Engineer: How does an antibody grip a surface where acidic side chains, lysines and an exposed phenylalanine sit close together? That is the problem on this glutaredoxin domain-containing protein from Pinidae.

The target is: MGSLVIPEFVALSAQKFHHPLTATQSRSHGYGIISMCASVGSQIEFSIKDKISENPLIIYSKTRCPYCRAVKTLFNRLGVKPVVVELDELGPAQYQLKNALKRLTGQSTVPNIFIGGKHIGGCSETMALHKKGELIPLLSASGLKVS

The starting Fv is: VH: DVQLQESGPSLVKPSQTLSLTCSVTGDSVTSDSWSWIRKFPGNRLEYMGYVNDQGFLRYNPSLKSRISITRDTSKNQYYLDLNSVTTEDTATYYCANFSLNYWGQGTLVTVSA VL: DIVLTQSPATLSVTPGNSVSLSCRASQSVEDMLHWYQQKSHESPRLLIKYASYLVSGIPSRFSGSGSGTDFTLSINSVETEDFGMYFCQQRSVLSSTFGGGTKLEIK

A model of the two together, with the target as the first chain:
Amino acid sequence: MGSLVIPEFVALSAQKFHHPLTATQSRSHGYGIISMCASVGSQIEFSIKDKISENPLIIYSKTRCPYCRAVKTLFNRLGVKPVVVELDELGPAQYQLKNALKRLTGQSTVPNIFIGGKHIGGCSETMALHKKGELIPLLSASGLKVS
Amino acid sequence: DVQLQESGPSLVKPSQTLSLTCSVTGDSVTSDSWSWIRKFPGNRLEYMGYVNDQGFLRYNPSLKSRISITRDTSKNQYYLDLNSVTTEDTATYYCANFSLNYWGQGTLVTVSA
Amino acid sequence: DIVLTQSPATLSVTPGNSVSLSCRASQSVEDMLHWYQQKSHESPRLLIKYASYLVSGIPSRFSGSGSGTDFTLSINSVETEDFGMYFCQQRSVLSSTFGGGTKLEIK
Repeated sequence: MGSLVIPEFVALSAQKFHHPLTATQSRSHGYGIISMCASVGSQIEFSIKDKISENPLIIYSKTRCPYCRAVKTLFNRLGVKPVVVELDELGPAQYQLKNALKRLTGQSTVPNIFIGGKHIGGCSETMALHKKGELIPLLSASGLKVS
Repeated sequence: DVQLQESGPSLVKPSQTLSLTCSVTGDSVTSDSWSWIRKFPGNRLEYMGYVNDQGFLRYNPSLKSRISITRDTSKNQYYLDLNSVTTEDTATYYCANFSLNYWGQGTLVTVSA
Repeated sequence: DIVLTQSPATLSVTPGNSVSLSCRASQSVEDMLHWYQQKSHESPRLLIKYASYLVSGIPSRFSGSGSGTDFTLSINSVETEDFGMYFCQQRSVLSSTFGGGTKLEIK
């Protein structure tokens, strides 16, 4: 199964958290109001956190990105299959997801890679870890079997 | 709108395999990740494991040699098998999605001779 | 394994008063801490996700705070329907564990 990780989960999250479900943003008073309310942006962040928690290797990608293909090729050679979310297949939801990824990680670019819940970065960071011999231990610690 | 329902035996003899089914309605079993949780007498909860939407499995290490979670996409169900049960496995078993915002009603399974 | 220690084990309160329930993790779980309520003969109900975010449909008298190892669930002006068990859960990528629970009961 070629798996574009269907962004259905993310797209449904965006739909579910349309304006009627929007939690109130915090005002200048105390932490209680902040802890009670969630915005649409926060719901998308939670959806991303859930996705990176349930999947040992996930790549946020675009279908025609050469750096995304390079990283996918590396993981394929290591015998591991990443979960892939193709942002350019999400229609308008891609922009909310990109903004949420930037808020969570500081990175808005693809590929945007997570292993075992840890933000790895992009293609350069992944290739550097591999060159150092550190990538395979991270994959194994996440529960993947590297061949 | 997602609903989960556990089914299976309420009594299992020691050394047998406990087998439970979770029937999912309102969503596809391949659209989410699905968990099993149990509650022992005395109100202690234990997370048993999950299967993600790609079939990746993660089990609680204390159960790793005895637990199996599988799916049947044609029936929209997922399953728990727990091998070699003892009386210590007596608990209420819950199915739930990964985020634990949808839970089944739970089913009490008693392990006794 | 990450151990979650909830205290107190039992909390007796008169309706209308406010309470705080504690959950302490044996190592940092960042904000990956969730709170559940379980009333008698019901399934657990998610109240708070990611330490501080109130789930839609949960009364605003519930709130959560904390990060790292120390977390608090607060109930402002307890109502009679709030009595029952409260559990914290950590859900890291590699594991998930529950606390031992706090029983909230009428004084």

Analyst: Every structure and binding effect here is computed, not measured. Numbering is sequential along each chain; HC and LC mark the antibody's heavy and light chains, and unprefixed residues are the target's. One target helix presents Phe46, Lys49, Asp50 and Glu54, so a binder must cover a hydrophobic ring while accommodating both charges.

Engineer: Would LC Tyr53Arg, in CDR-L2, strengthen the grip?

Analyst: No, it weakens the predicted grip. Either side chain rests against Phe46, but the pose shifts: LC Lys49 loses its hydrogen bond to Gln43, while LC Tyr50 gains one to the Asp50 backbone. An aromatic ring may suit Phe46 better.

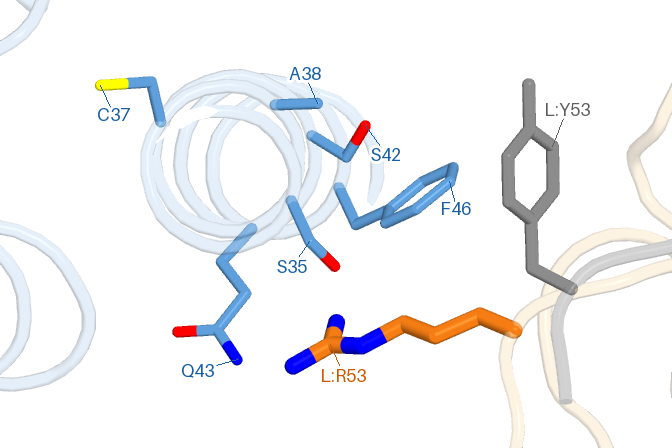
LC Tyr53Arg near Gln43 and Phe46, with the old side chain gray, the new one orange and target residues blue. Throughout, dashed lines are the polar contacts of just the one model drawn; the discussion ignores those that don't recur across predictions.

Engineer: True or false: HC Ser99His/LC Asp31Tyr binds less tightly than the starting design.

Analyst: False; it is predicted to bind more tightly and becomes the current lead. In CDR-L1, LC Tyr31 trades a salt bridge with Lys49 for packing against Phe46. In CDR-H3, HC His99 gives up serine's hydrogen bond to Asp50 and only grazes Asp50 and Glu54. The pose shifts, bringing LC Met32 onto Phe46 and breaking HC Asp53's salt bridge with Lys51. Covering Phe46 may outweigh the polar losses, though neither mutation can be credited alone.

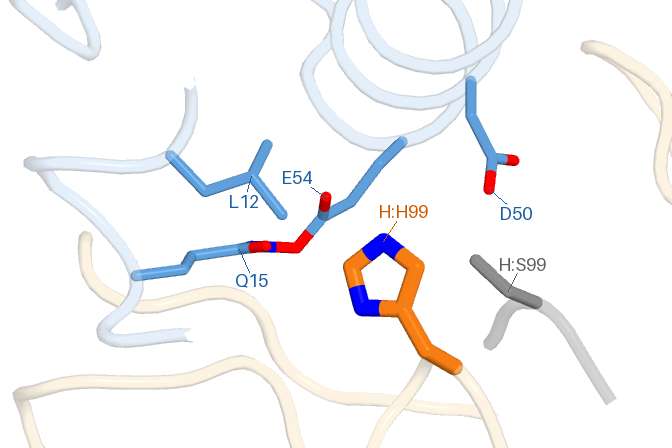
HC Ser99His near Asp50 and Glu54.

Engineer: Is LC Ser92Lys going to bind worse?

Analyst: Yes, far worse by prediction. This CDR-L3 serine only brushes Ser53, and the mutant has no reliable placement. A long, charged side chain may not fit, but the contacts don't settle it.

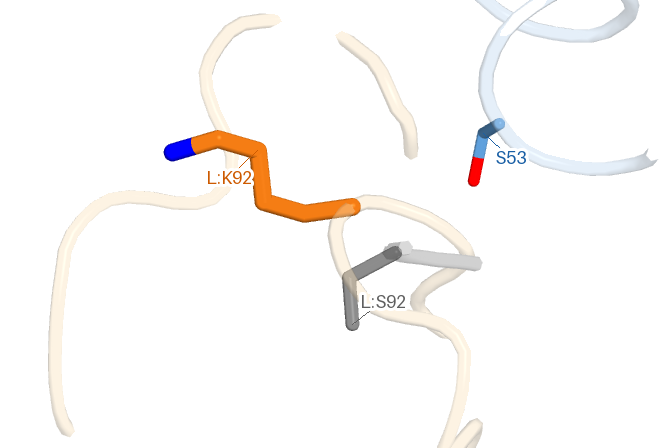
LC Ser92Lys overlaid on the current lead's pose, beside Ser53.

Engineer: Would HC Phe98Arg/LC Arg91Tyr strengthen binding?

Analyst: No, modelled binding is much weaker, with no dependable pose. In the current lead, HC Phe98 in CDR-H3 lies against Glu54, and LC Arg91 in CDR-L3 forms a salt bridge with Asp50. Removing that charge pair is one plausible cost.

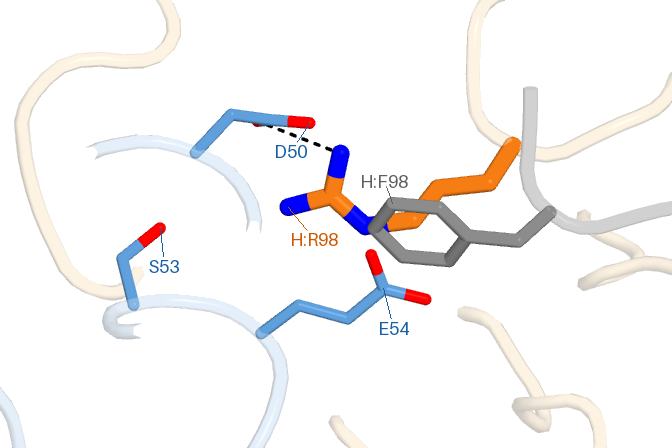
HC Phe98Arg near Asp50, Ser53 and Glu54.

Engineer: True or false: HC Ser33Ala/HC Phe98Arg/LC Met32Arg/LC Tyr53Ala binds less tightly than the current lead.

Analyst: True, it is computed to bind far less tightly, in a different pose. HC Ala33 cannot keep serine's hydrogen bond to Glu54, and HC Arg98 merely skims that residue. LC Arg32 loses methionine's packing against Phe46, Lys49 and Asp50. LC Ala53 still meets Phe46 but drops tyrosine's contacts with Ser39 and Gln43. No single loss can be blamed.

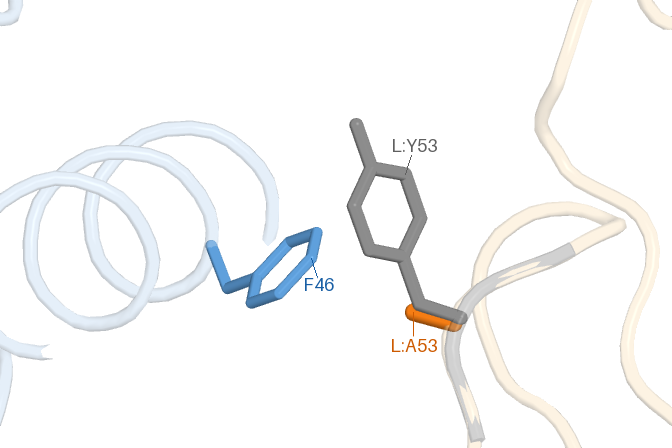
LC Tyr53Ala beside Phe46, with the current lead overlaid on the mutant's pose.

Engineer: Is LC Ser56Asn going to bind worse?

Analyst: No, about equally in the prediction. Neither side chain at this CDR-L2 position touches the target consistently, and the current lead keeps serine.

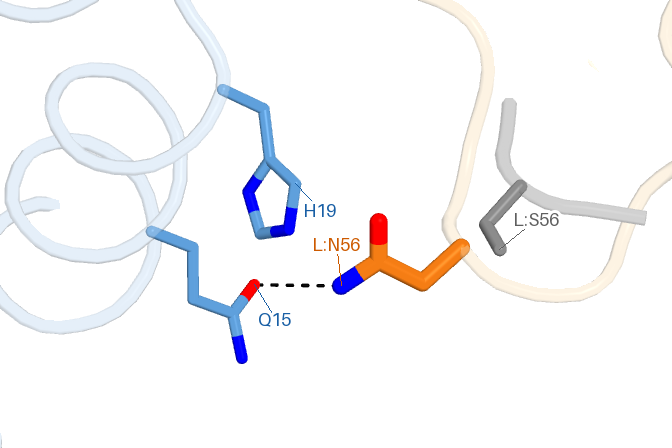
LC Ser56Asn, shown with Gln15 and His19.

Engineer: Would HC Gln54Trp/HC Phe98Arg/LC Tyr53Ser/LC Val93Thr tighten the grip?

Analyst: No, the expected grip is far weaker, and the new contacts are uncertain. The original residues pack against Val83, Glu54, Phe46 and Ser53, respectively. Losing the LC Tyr53 ring may matter, but all four sites change together.

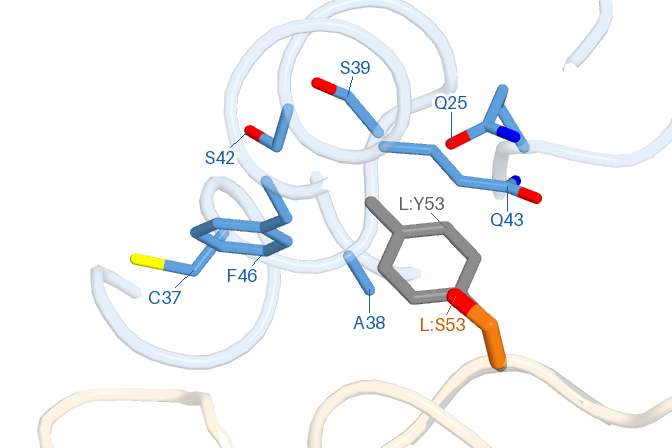
LC Tyr53Ser overlaid on the current lead's pose, near Ser39, Gln43 and Phe46.

Engineer: True or false: HC Ser33Asn binds less tightly.

Analyst: True; predicted binding falls sharply, leaving no trustworthy pose. This CDR-H1 serine sits against Glu54 and hydrogen-bonds to it. Asparagine can also donate hydrogen bonds, so its extra bulk or different geometry is probably the trouble.

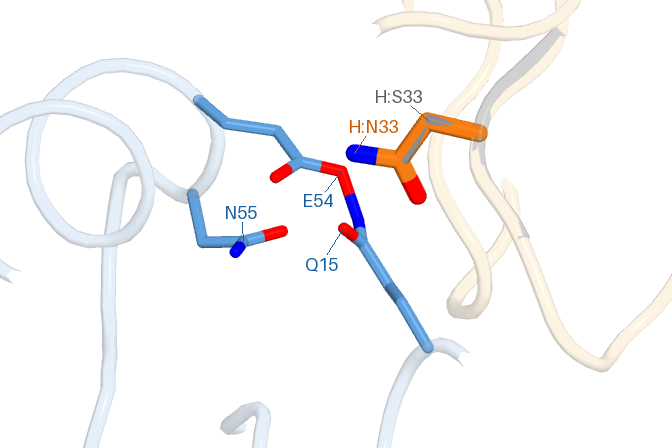
HC Ser33Asn overlaid on the current lead's pose, near Glu54 and Asn55.

Engineer: Is LC Met32His going to bind worse?

Analyst: Yes, worse as modelled. The CDR-L1 methionine lies across Phe46, Lys49 and Asp50, whereas histidine makes no lasting contact and the pose changes. A flexible, nonpolar chain seems to follow this surface better than histidine or the earlier arginine.

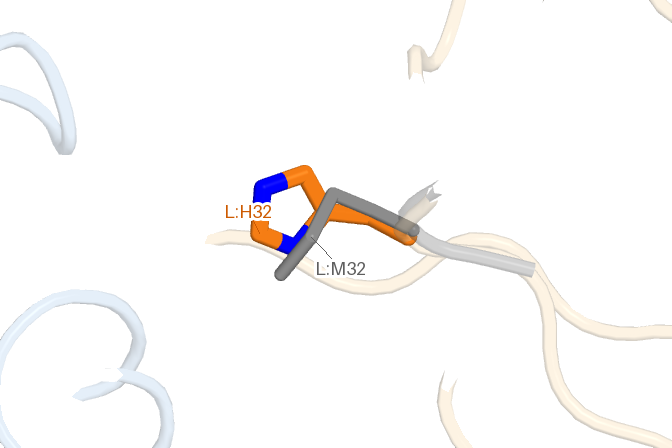
LC Met32His, with the current lead overlaid on the mutant's pose and no target residue near enough to draw.

Engineer: Would HC Gln54Asn/HC Phe98Arg/HC His99Arg/LC Tyr53Phe strengthen binding?

Analyst: Yes, it strengthens predicted binding, and all four mutations enter the current lead. HC Arg98 keeps the packing against Glu54, adds salt bridges to Asp50 and Glu54, and hydrogen-bonds to Ser53 and the Asp50 backbone. HC Arg99 replaces histidine's glancing contacts with a salt bridge to Asp50 and hydrogen bonds to Ser47. In the shifted pose, HC Asn54 in CDR-H2 exchanges Val83 packing for hydrogen bonds to the Lys81 and Pro82 backbone. LC Phe53 loses tyrosine's hydrogen bonds but covers Ser39, Ser42, Gln43 and Phe46.

Two arginines plausibly complement the acidic pair, though no mutation is isolated. HC Phe98Arg also appears in three much poorer mutants, so any benefit apparently depends on its company.

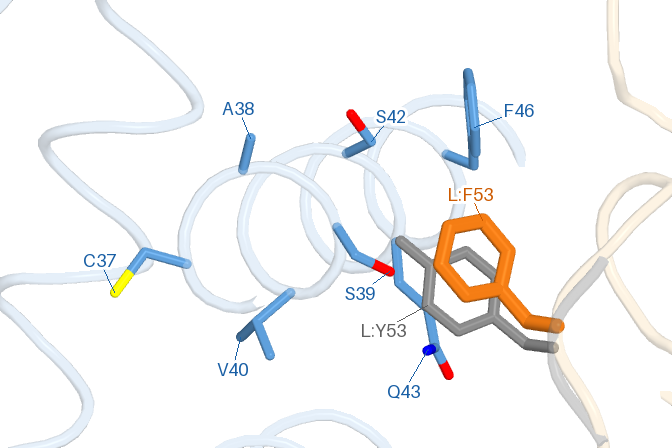
LC Tyr53Phe near Ser39, Ser42, Gln43 and Phe46.

Engineer: True or false: HC Arg98Lys/LC Tyr50Ser binds less tightly than the current lead.

Analyst: True, far less tightly by computation, with no credible pose. Lysine keeps the charge but probably cannot reproduce arginine's network across Asp50, Ser53 and Glu54. Serine removes a CDR-L2 tyrosine that covers Phe46 and Ser47 and hydrogen-bonds to Asp50. Either change could be responsible.

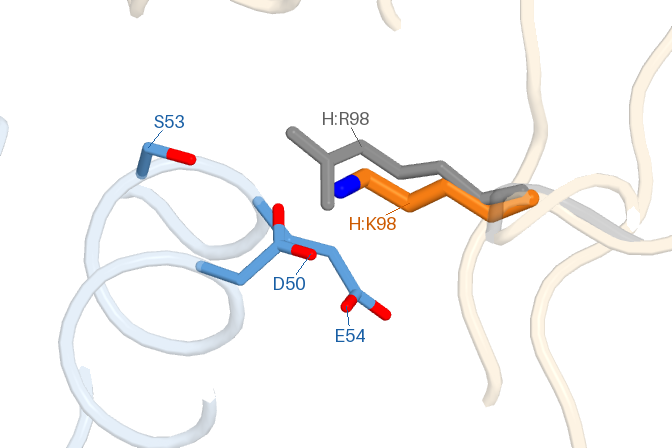
HC Arg98Lys overlaid on the current lead's pose, near Asp50, Ser53 and Glu54.

Engineer: Is HC Asn54His/HC Phe56Trp/HC Arg99Ser/LC Tyr50Asp going to bind worse?

Analyst: Yes, it is predicted to be far worse and cannot be placed reliably. It removes HC Arg99's positive charge and puts an acid where LC Tyr50 meets Asp50, inviting repulsion. Larger rings may also disturb HC Asn54's backbone contacts and HC Phe56's fit against Pro56, Gly143 and Leu144.

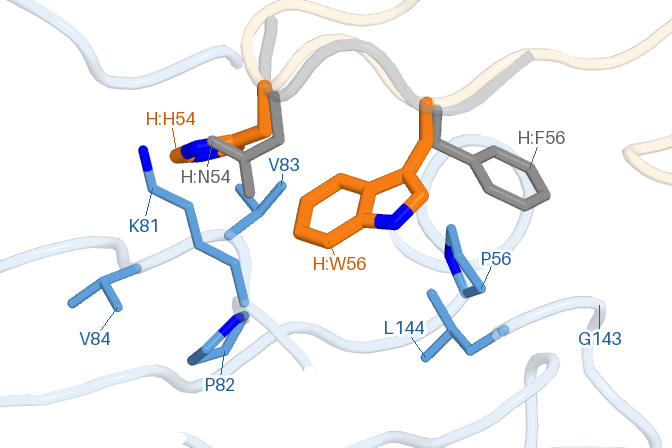
HC Phe56Trp/HC Asn54His overlaid on the current lead's pose, near Pro56, Lys81, Pro82 and Leu144.

Engineer: Would HC Asp53Ser strengthen the grip?

Analyst: Yes, the modelled grip strengthens, making this the current lead. The CDR-H2 aspartate only grazes Gly2 and Val83, and serine only Val83, so contacts don't explain the gain. Shedding an unpaired negative charge may help.

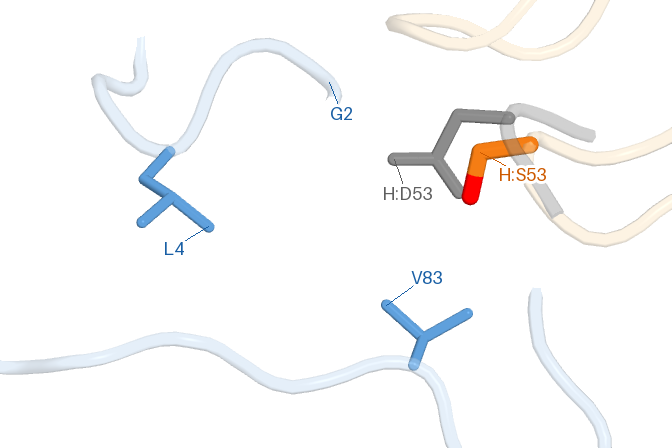
HC Asp53Ser near Gly2, Leu4 and Val83.

Engineer: True or false: HC Thr30Asp/HC Ser33Gly/HC Arg98His/LC Tyr31Arg binds less tightly.

Analyst: True, it is expected to bind far less tightly. HC His98 hydrogen-bonds to Glu54 but lacks both salt bridges, HC Gly33 lets go of Glu54, and HC Arg99 loses its bonds to Ser47. HC Asp30 drops a faint contact with Gly2, while LC Arg31 still meets Phe46. The thinner polar network is the likeliest cause.

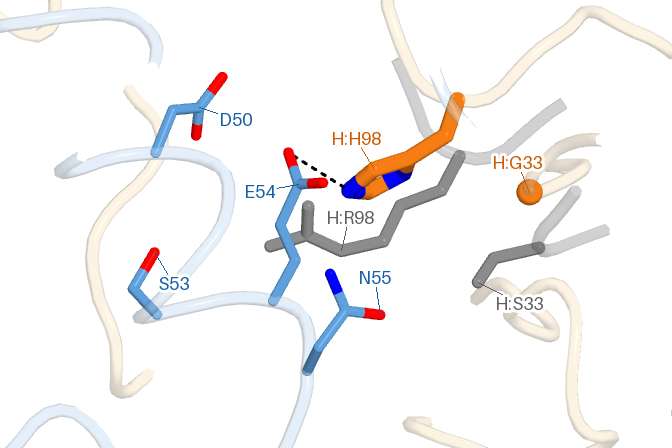
HC Arg98His/HC Ser33Gly near Asp50, Ser53, Glu54 and Asn55.

Engineer: Which design comes out best overall?

Analyst: The one carrying HC Asp53Ser/HC Gln54Asn/HC Phe98Arg/HC Ser99Arg/LC Asp31Tyr/LC Tyr53Phe. It is predicted to bind far better than the start, with a confidently modelled interface in which HC Arg99 and LC Lys49 also pair with Glu8.

Its sequence is: VH: DVQLQESGPSLVKPSQTLSLTCSVTGDSVTSDSWSWIRKFPGNRLEYMGYVNSNGFLRYNPSLKSRISITRDTSKNQYYLDLNSVTTEDTATYYCANRRLNYWGQGTLVTVSA VL: DIVLTQSPATLSVTPGNSVSLSCRASQSVEYMLHWYQQKSHESPRLLIKYASFLVSGIPSRFSGSGSGTDFTLSINSVETEDFGMYFCQQRSVLSSTFGGGTKLEIK

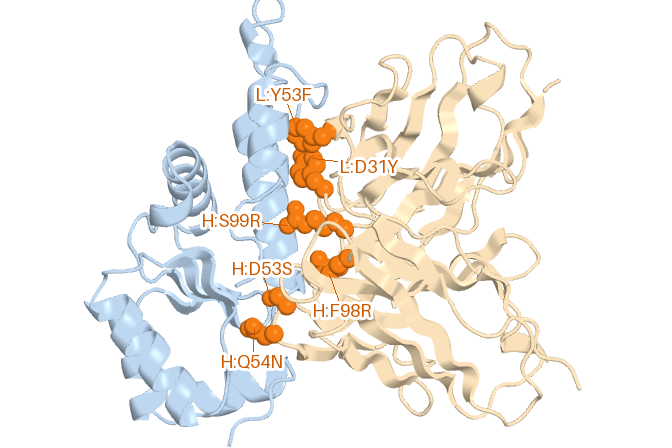
The final complex, with the target pale blue, the binder pale orange and side chains that differ from the start as orange spheres.

Engineer: What does this target want from a binder?

Analyst: The predictions favor surrounding Asp50 and Glu54 with positive charge and hydrogen-bond donors: HC Arg98, HC Arg99, LC Arg91 and the small hydroxyl of HC Ser33. Around Phe46 they favor aromatic or flexible nonpolar side chains, namely LC Tyr31, LC Met32, LC Tyr50 and LC Phe53. In CDR-H2 they prefer neutral HC Ser53, with HC Asn54 bonding to backbone and HC Phe56 covering Pro56. They argue against enlarging HC Ser33, putting lysine at LC position 92, or swapping the packing residues around Phe46 for small or charged ones.